# Fitting a minibinder to a PqqD family protein

The site on this PqqD family protein poses a mixed chemical problem. A strand offers backbone groups that need hydrogen-bond partners, while the surrounding strands, loops and helices intermingle hydrophobic and polar side chains. A binder has to cover the former without stranding the latter away from water.

The target sequence is: MRAKKGFNLRTICGEQIIVAEGKENIDFSNIISMNDTSAFLWEAIAGRDFTADVLADLLTEHYSIDRSTAMADAEQLITQWIEAGIVEESINEGSPHGI

The starting 90-residue minibinder is: NQAEEAEKEQEKVLLKMVEEGASPAEFIRYIFSSPEQRRPKSGGNGYYYIMPLSRRRMRRLLRAVKKKNKKQPDPDLQWFINFLRRKLSQ

Backbone model:
Amino acid sequence: MRAKKGFNLRTICGEQIIVAEGKENIDFSNIISMNDTSAFLWEAIAGRDFTADVLADLLTEHYSIDRSTAMADAEQLITQWIEAGIVEESINEGSPHGI
Amino acid sequence: NQAEEAEKEQEKVLLKMVEEGASPAEFIRYIFSSPEQRRPKSGGNGYYYIMPLSRRRMRRLLRAVKKKNKKQPDPDLQWFINFLRRKLSQ
Repeated sequence: MRAKKGFNLRTICGEQIIVAEGKENIDFSNIISMNDTSAFLWEAIAGRDFTADVLADLLTEHYSIDRSTAMADAEQLITQWIEAGIVEESINEGSPHGI
Repeated sequence: NQAEEAEKEQEKVLLKMVEEGASPAEFIRYIFSSPEQRRPKSGGNGYYYIMPLSRRRMRRLLRAVKKKNKKQPDPDLQWFINFLRRKLSQ
């Protein structure tokens, strides 16, 4: 997974939101409000490829949750970010086996 | 429809908050709070709110935020005014 270009986290009066900036995103007509955990994860993966494992590692490092819960939360969050239109699948999906 | 009624109710509450002297933080928090609030018990990362910005909602928000910023100027409120104006000009 990779964050789409031009979706920037901003803090407005203490609230953390994702806004679409730049000409590539002129038709994006939603504001996405994030809690502190989601905003932390968003900033941590900025500008790089990530997987559910990357998010789960960050969650277990900064919160008192077990790995299976962290993986489930990470997968749900990725699904939500895809549905919101702010992340995309990386083109490096290679063979699911053998590597 | 339910979207239009929700937008009207949001504006009505925001204008009341302006009159009652709510802080800029309380004002903005109301705008971005979900009516269906869910907080995950496992660390919070599955919780966020998507607010659709129809042109109708943007106009309602712009009216309310301008009134708030006039009564209690705040640079983050001004940023949001400018953001809404830019979106409405598109």

All structures and binding effects here are computed estimates, untested by experiment.

In the starting model, the binder's strand 1 pairs with the target strand carrying I31 and S33, and binder helices 2 and 4 cover the neighboring surface around target I12, I17 and V19. Each mutant is compared with the parent sequence, meaning the best design up to that point.

## 1. Y47F

In silico, Y47F should leave affinity for the target about the same. In the loop before strand 1, the tyrosine only grazes target N35 and S38, whereas phenylalanine rests against N35. The hydroxyl seems dispensable in this setting, but removing it brings no clear gain, so Y47 stays.

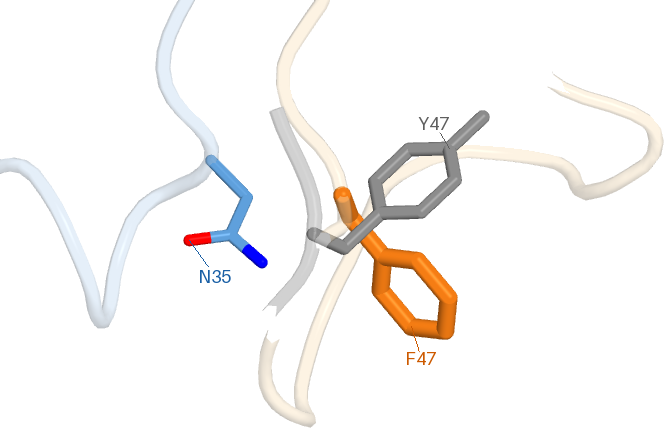
Y47F beside target N35, with the old side chain in gray, the new one in orange and the target in blue. In every panel, a dashed line is a polar contact in that particular model; the text follows the consensus of the predictions, so the two can differ.

## 2. Y48I

For the Y48I mutant, binding is predicted to improve. On strand 1, tyrosine lies against target I32, M34, L77 and Q80 and hydrogen-bonds to the Q80 backbone. Isoleucine trades L77 for W81 and bonds to Q80 through its own backbone.

The backbones of binder N45 and Y47 also gain bonds to target Q76 and Q80, respectively, and binder K87 gains one to target I26. A compact, branched side chain probably lets the binder settle more closely between the target's strand and helix. Y48I enters the parent sequence.

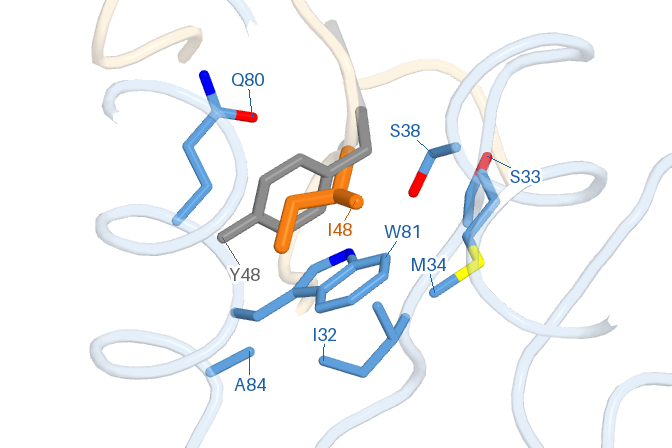
Y48I among target I32, S33, M34, S38, Q80, W81 and A84.

## 3. F80Y

With F80Y, modeled binding suffers. Either ring on helix 4 contacts target I31, although the mutant loses the bond from binder N45 to target Q76. The likely cost is placing a hydroxyl in a hydrophobic contact without a partner. F80 is retained.

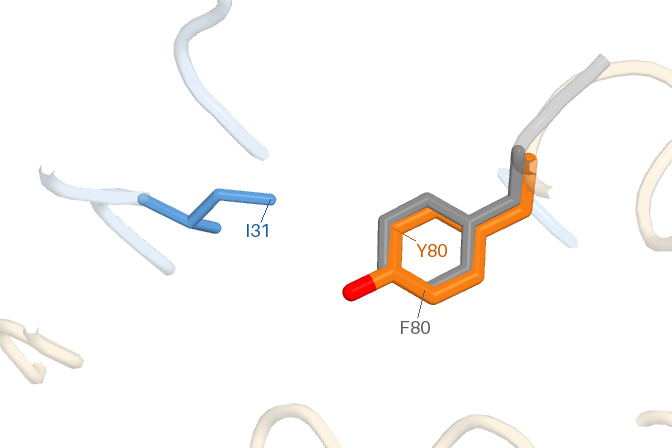
F80Y next to target I31.

## 4. F32Y

The predicted effect of F32Y on binding is strongly unfavorable. From helix 2, phenylalanine nestles against target E15, I17 and I31, with a backbone hydrogen bond to S33. Tyrosine holds no lasting contact with the target, suggesting that this spot is too tight or too nonpolar for an added hydroxyl. F32 stays.

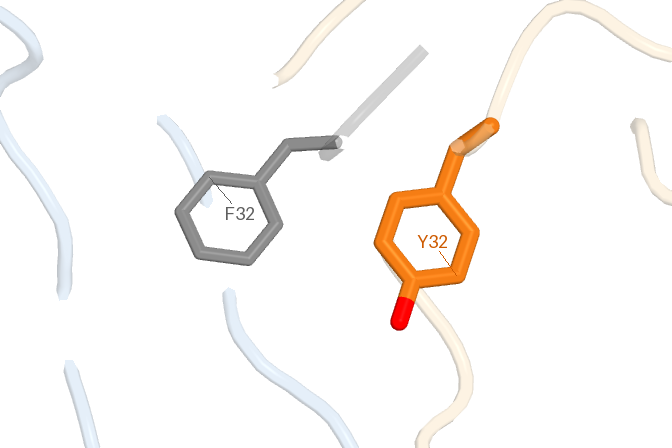
F32Y, with the old binder superposed on the new pose and no target residue near enough to draw.

## 5. I50P

Introducing I50P gives essentially no change in computed binding. This strand 1 isoleucine touches target N30, I32, E83 and A84, while proline reaches only I32. The preceding binder loop gains backbone bonds to target N35 but loses contacts with T37, D73 and Q76. Gains and losses may cancel, and the parent sequence keeps I50.

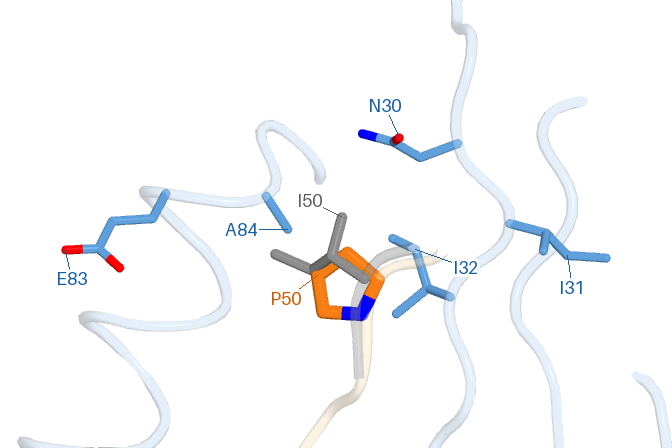
I50P with target N30, I31, I32, E83 and A84.

## 6. K87R

In silico, K87R should not appreciably alter affinity. The helix 4 lysine hydrogen-bonds to the backbone of target I26 and F28. Arginine keeps only the F28 bond, while binder Y49 picks up contact with target S33. Either cationic donor appears to suit this target loop, and K87 remains.

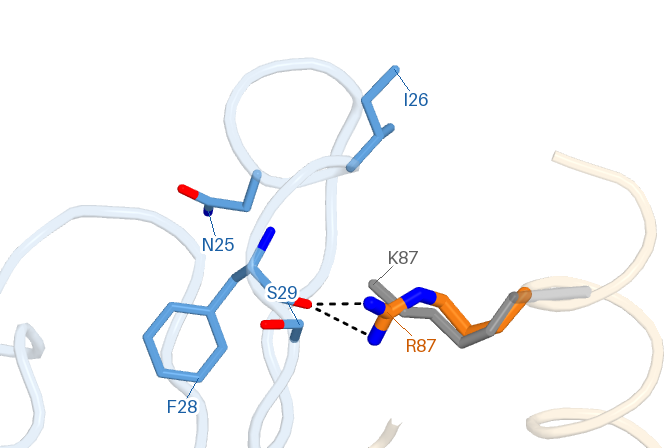
K87R near target N25, I26, F28 and S29.

## 7. R39S

For the R39S mutant, binding is expected to persist much as before. Neither residue at this loop position engages the target consistently, which plausibly explains why losing a long, charged side chain matters so little. The mutation is not carried forward.

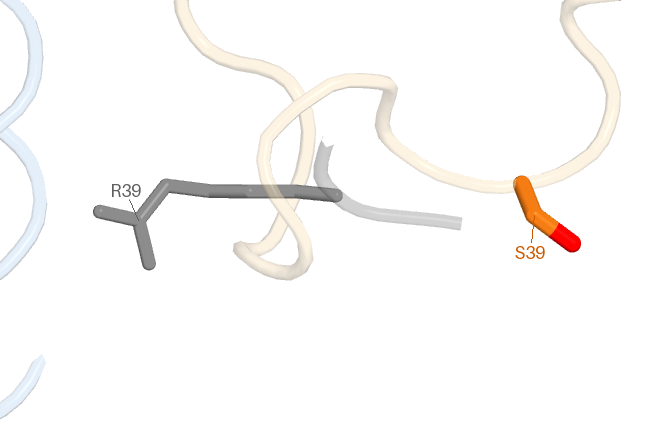
R39S, with the old binder overlaid on the new pose and no target residue within drawing range.

## 8. G44I

With G44I, predicted binding improves. The loop glycine has no stable target contact, but isoleucine leans on target Y63 and I65 and makes a backbone hydrogen bond to T37.

The surrounding loop changes partners too: binder K41 bonds to the backbone of target G14 and D36, and binder G43 to target T37. In exchange, binder N45 releases target Q76, and binder Y47 releases target T37 and D73. A hydrophobic anchor replacing a flexible glycine probably steadies the loop. G44I joins Y48I in the parent sequence.

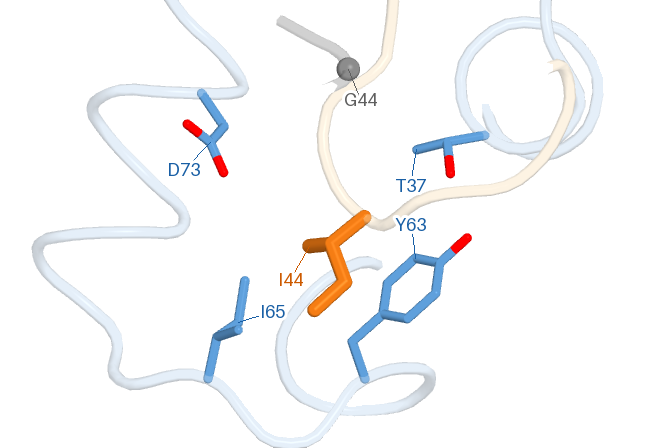
G44I with target T37, Y63, I65 and D73, the old binder superposed on the new pose.

## 9. I44K

The computed effect of I44K on binding is unfavorable. Lysine gives up the packing against target Y63 and I65 and the bond to T37, finding no steady replacement. Simply having a side chain here is apparently insufficient, and the patch seems to prefer a nonpolar one. I44 is kept.

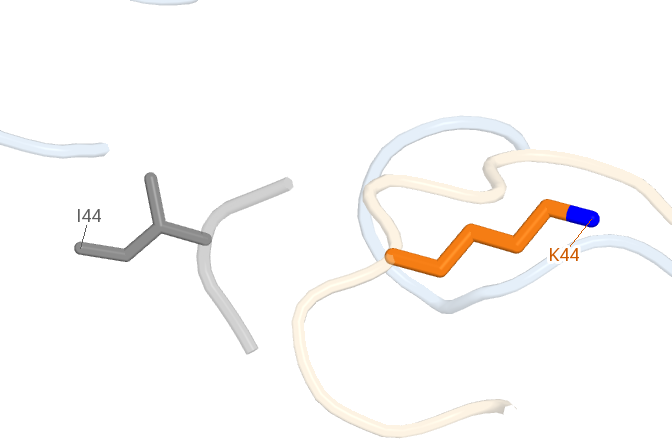
I44K, with the old binder laid over the new pose and no target residue close enough to show.

## 10. F80R

Introducing F80R brings a steep decline in predicted binding. Phenylalanine on helix 4 sits against target I31, but the arginine mutant cannot be placed reliably on the target, so its contacts are unknown. Taken with F80Y, this suggests that the position tolerates polarity poorly and charge still less. F80 stays.

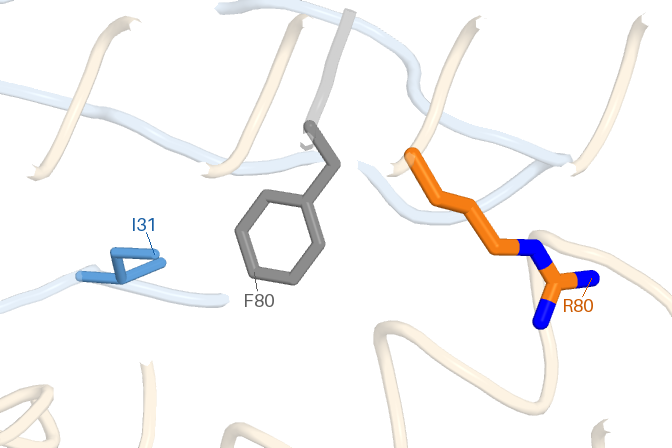
F80R beside target I31, with the mutant superposed on the parent's pose.

## 11. L53M

In silico, L53M should leave affinity roughly where it is. Just beyond strand 1, leucine pairs its backbone with target S29 and touches I31. Methionine still bonds to S29 and spreads over S29, N30 and I31, while binder K87 loses its bond to target I26. The broader contact yields no evident benefit, and L53 remains.

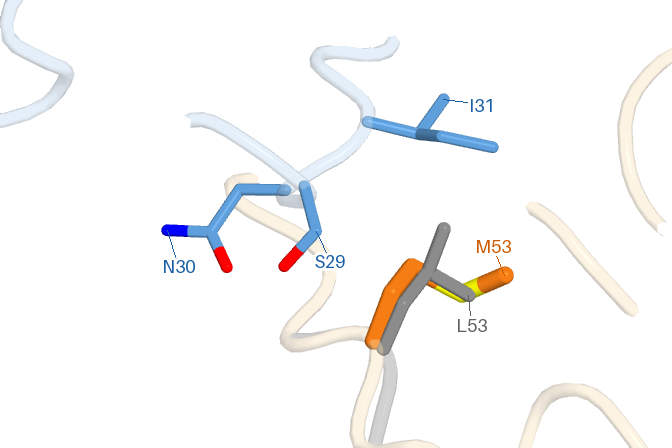
L53M alongside target S29, N30 and I31.

## 12. Y47F

For Y47F, now in the parent sequence carrying Y48I and G44I, modeled binding deteriorates. Here the loop tyrosine rests on target N35 and bonds to it through its backbone. Phenylalanine keeps the backbone pairing but shifts onto target T37, S38, L77 and Q80, and binder I44 loses its hold on target T37, Y63 and I65.

The same mutation was neutral in the starting design, perhaps because there was no I44 anchor to dislodge. Y47 is retained.

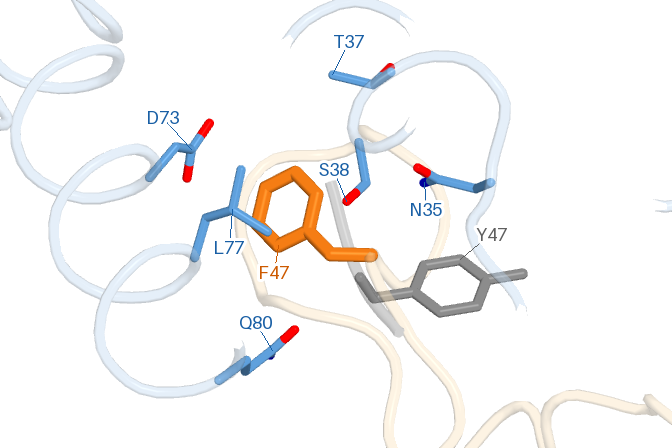
Y47F among target N35, T37, S38, D73, L77 and Q80.

## 13. M51S

With M51S, computed binding suffers. Both residues maintain strand 1's backbone pairing with target I31, but only methionine also packs against that residue. Serine is presumably too short and polar to supply the hydrophobic cover that complements the pairing. M51 stays.

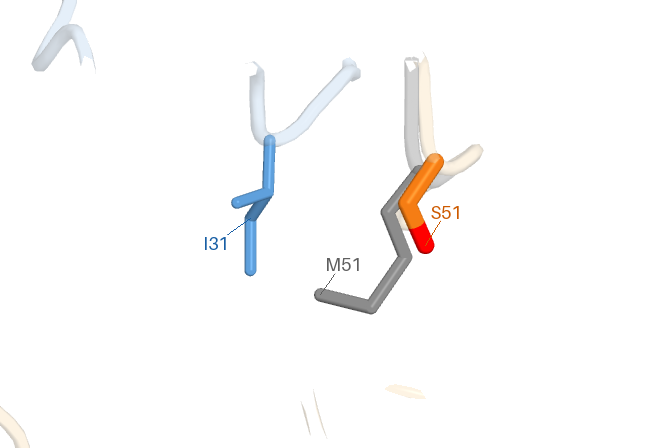
M51S next to target I31.

## 14. P52Y

The predicted effect of P52Y on binding is unfavorable. At the end of strand 1, proline merely brushes target S29 and N30. Tyrosine packs against N30, and binder Y49 gains contact with target S33. However, binder L53 loses its pairing with target S29, binder I50 its contact with target I32, and binder I44 its bond to target T37. Proline may serve mainly to shape the backbone for its neighbors, and it is kept.

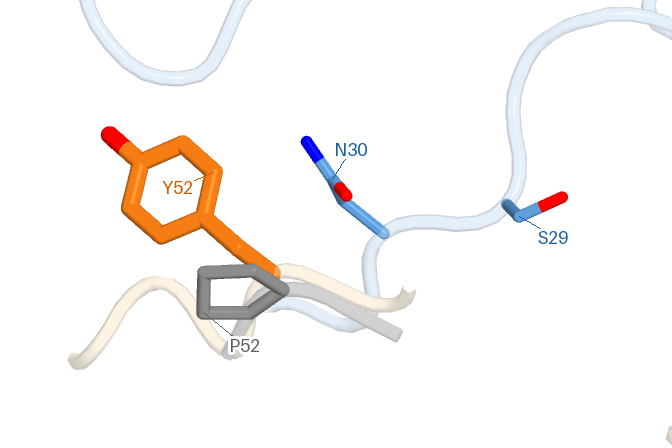
P52Y near target S29 and N30.

## 15. Y47M

Introducing Y47M leads to a decline in expected binding. Methionine preserves the pairing and packing with target N35 and adds T37 and L77, while binder I44 gains target D73. Yet binder K41 and G43 lose their bonds to target G14, D36 and T37. As with phenylalanine in this parent, new local packing seems to unsettle the rest of the loop. Y47 remains.

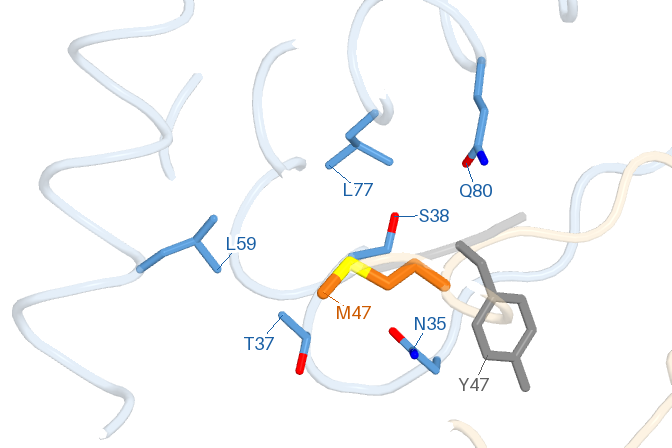
Y47M among target N35, T37, S38, L59, L77 and Q80.

## 16. D76I

In silico, D76I should lower affinity. The helix 4 aspartate touches target I12 and C13 and hydrogen-bonds to the C13 backbone, whereas isoleucine only touches C13. Some packing appears elsewhere, but binder I28 loses target I12 and E15, and binder K41 loses target G14. The polar bond, which isoleucine's side chain cannot make, probably helps position the helices. D76 stays.

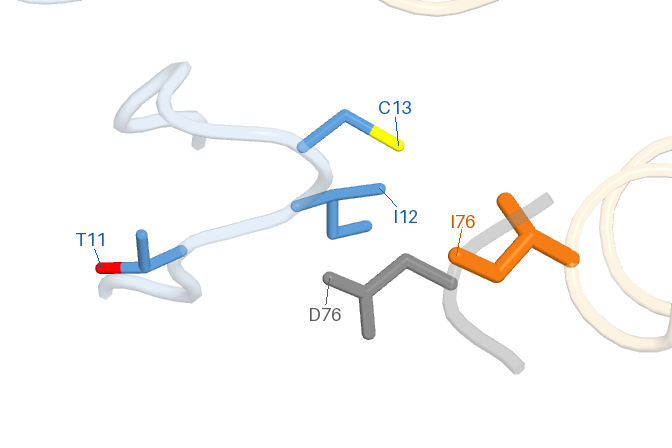
D76I beside target T11, I12 and C13.

## 17. N45M

For the N45M mutant, binding is predicted to deteriorate. Methionine keeps this loop residue's backbone bond to target N35 and adds packing against D73 and Q76. As with Y47M, binder K41 and G43 lose their bonds to target G14, D36 and T37, a cost that appears to outweigh the gain. N45 is retained.

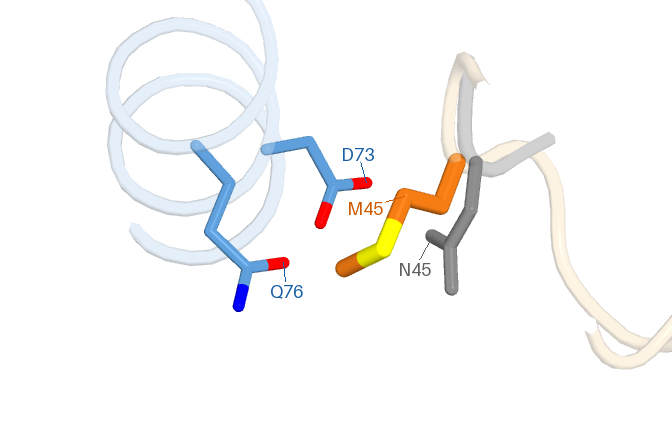
N45M near target D73 and Q76.

## What this target wants from a binder

The best design overall carries G44I and Y48I. Its modeled interface is confident, and it is predicted to bind far better than the start.

Its sequence is: NQAEEAEKEQEKVLLKMVEEGASPAEFIRYIFSSPEQRRPKSGINGYIYIMPLSRRRMRRLLRAVKKKNKKQPDPDLQWFINFLRRKLSQ

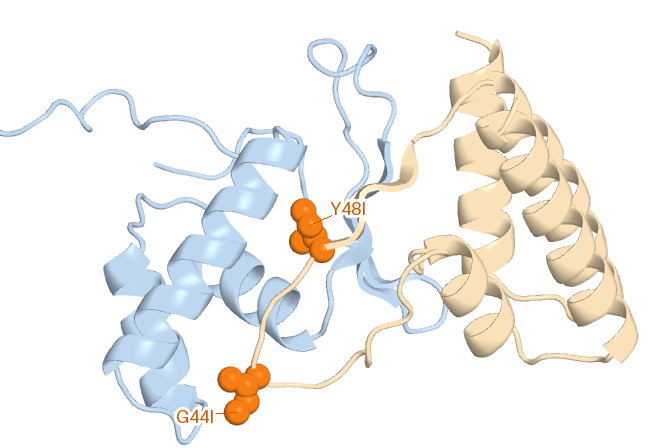
The whole final complex, with the target in pale blue, the binder in pale orange and the side chains changed by G44I and Y48I as orange spheres.

The predictions favor backbone pairing from binder Y49, M51 and L53 to target S33, I31 and S29, reinforced by hydrophobic side chains. On the binder, that means compact isoleucine at 48, a nonpolar anchor at 44, methionine at 51 and phenylalanines at 32 and 80. Where binder side chains meet the backbone of target loops, the models favor hydrogen bonding, with aspartate at 76 and lysine or arginine at 87. Binder positions 39, 50 and 53 tolerate the substitutions tried.

The predictions disfavor a hydroxyl on the binder's ring at 32 or 80, positive charge at 44 or 80, and serine at 51. They also argue for keeping binder N45, Y47 and P52 once I44 is in place, since the replacements tried there gain local packing but lose hydrogen bonds elsewhere in the interface.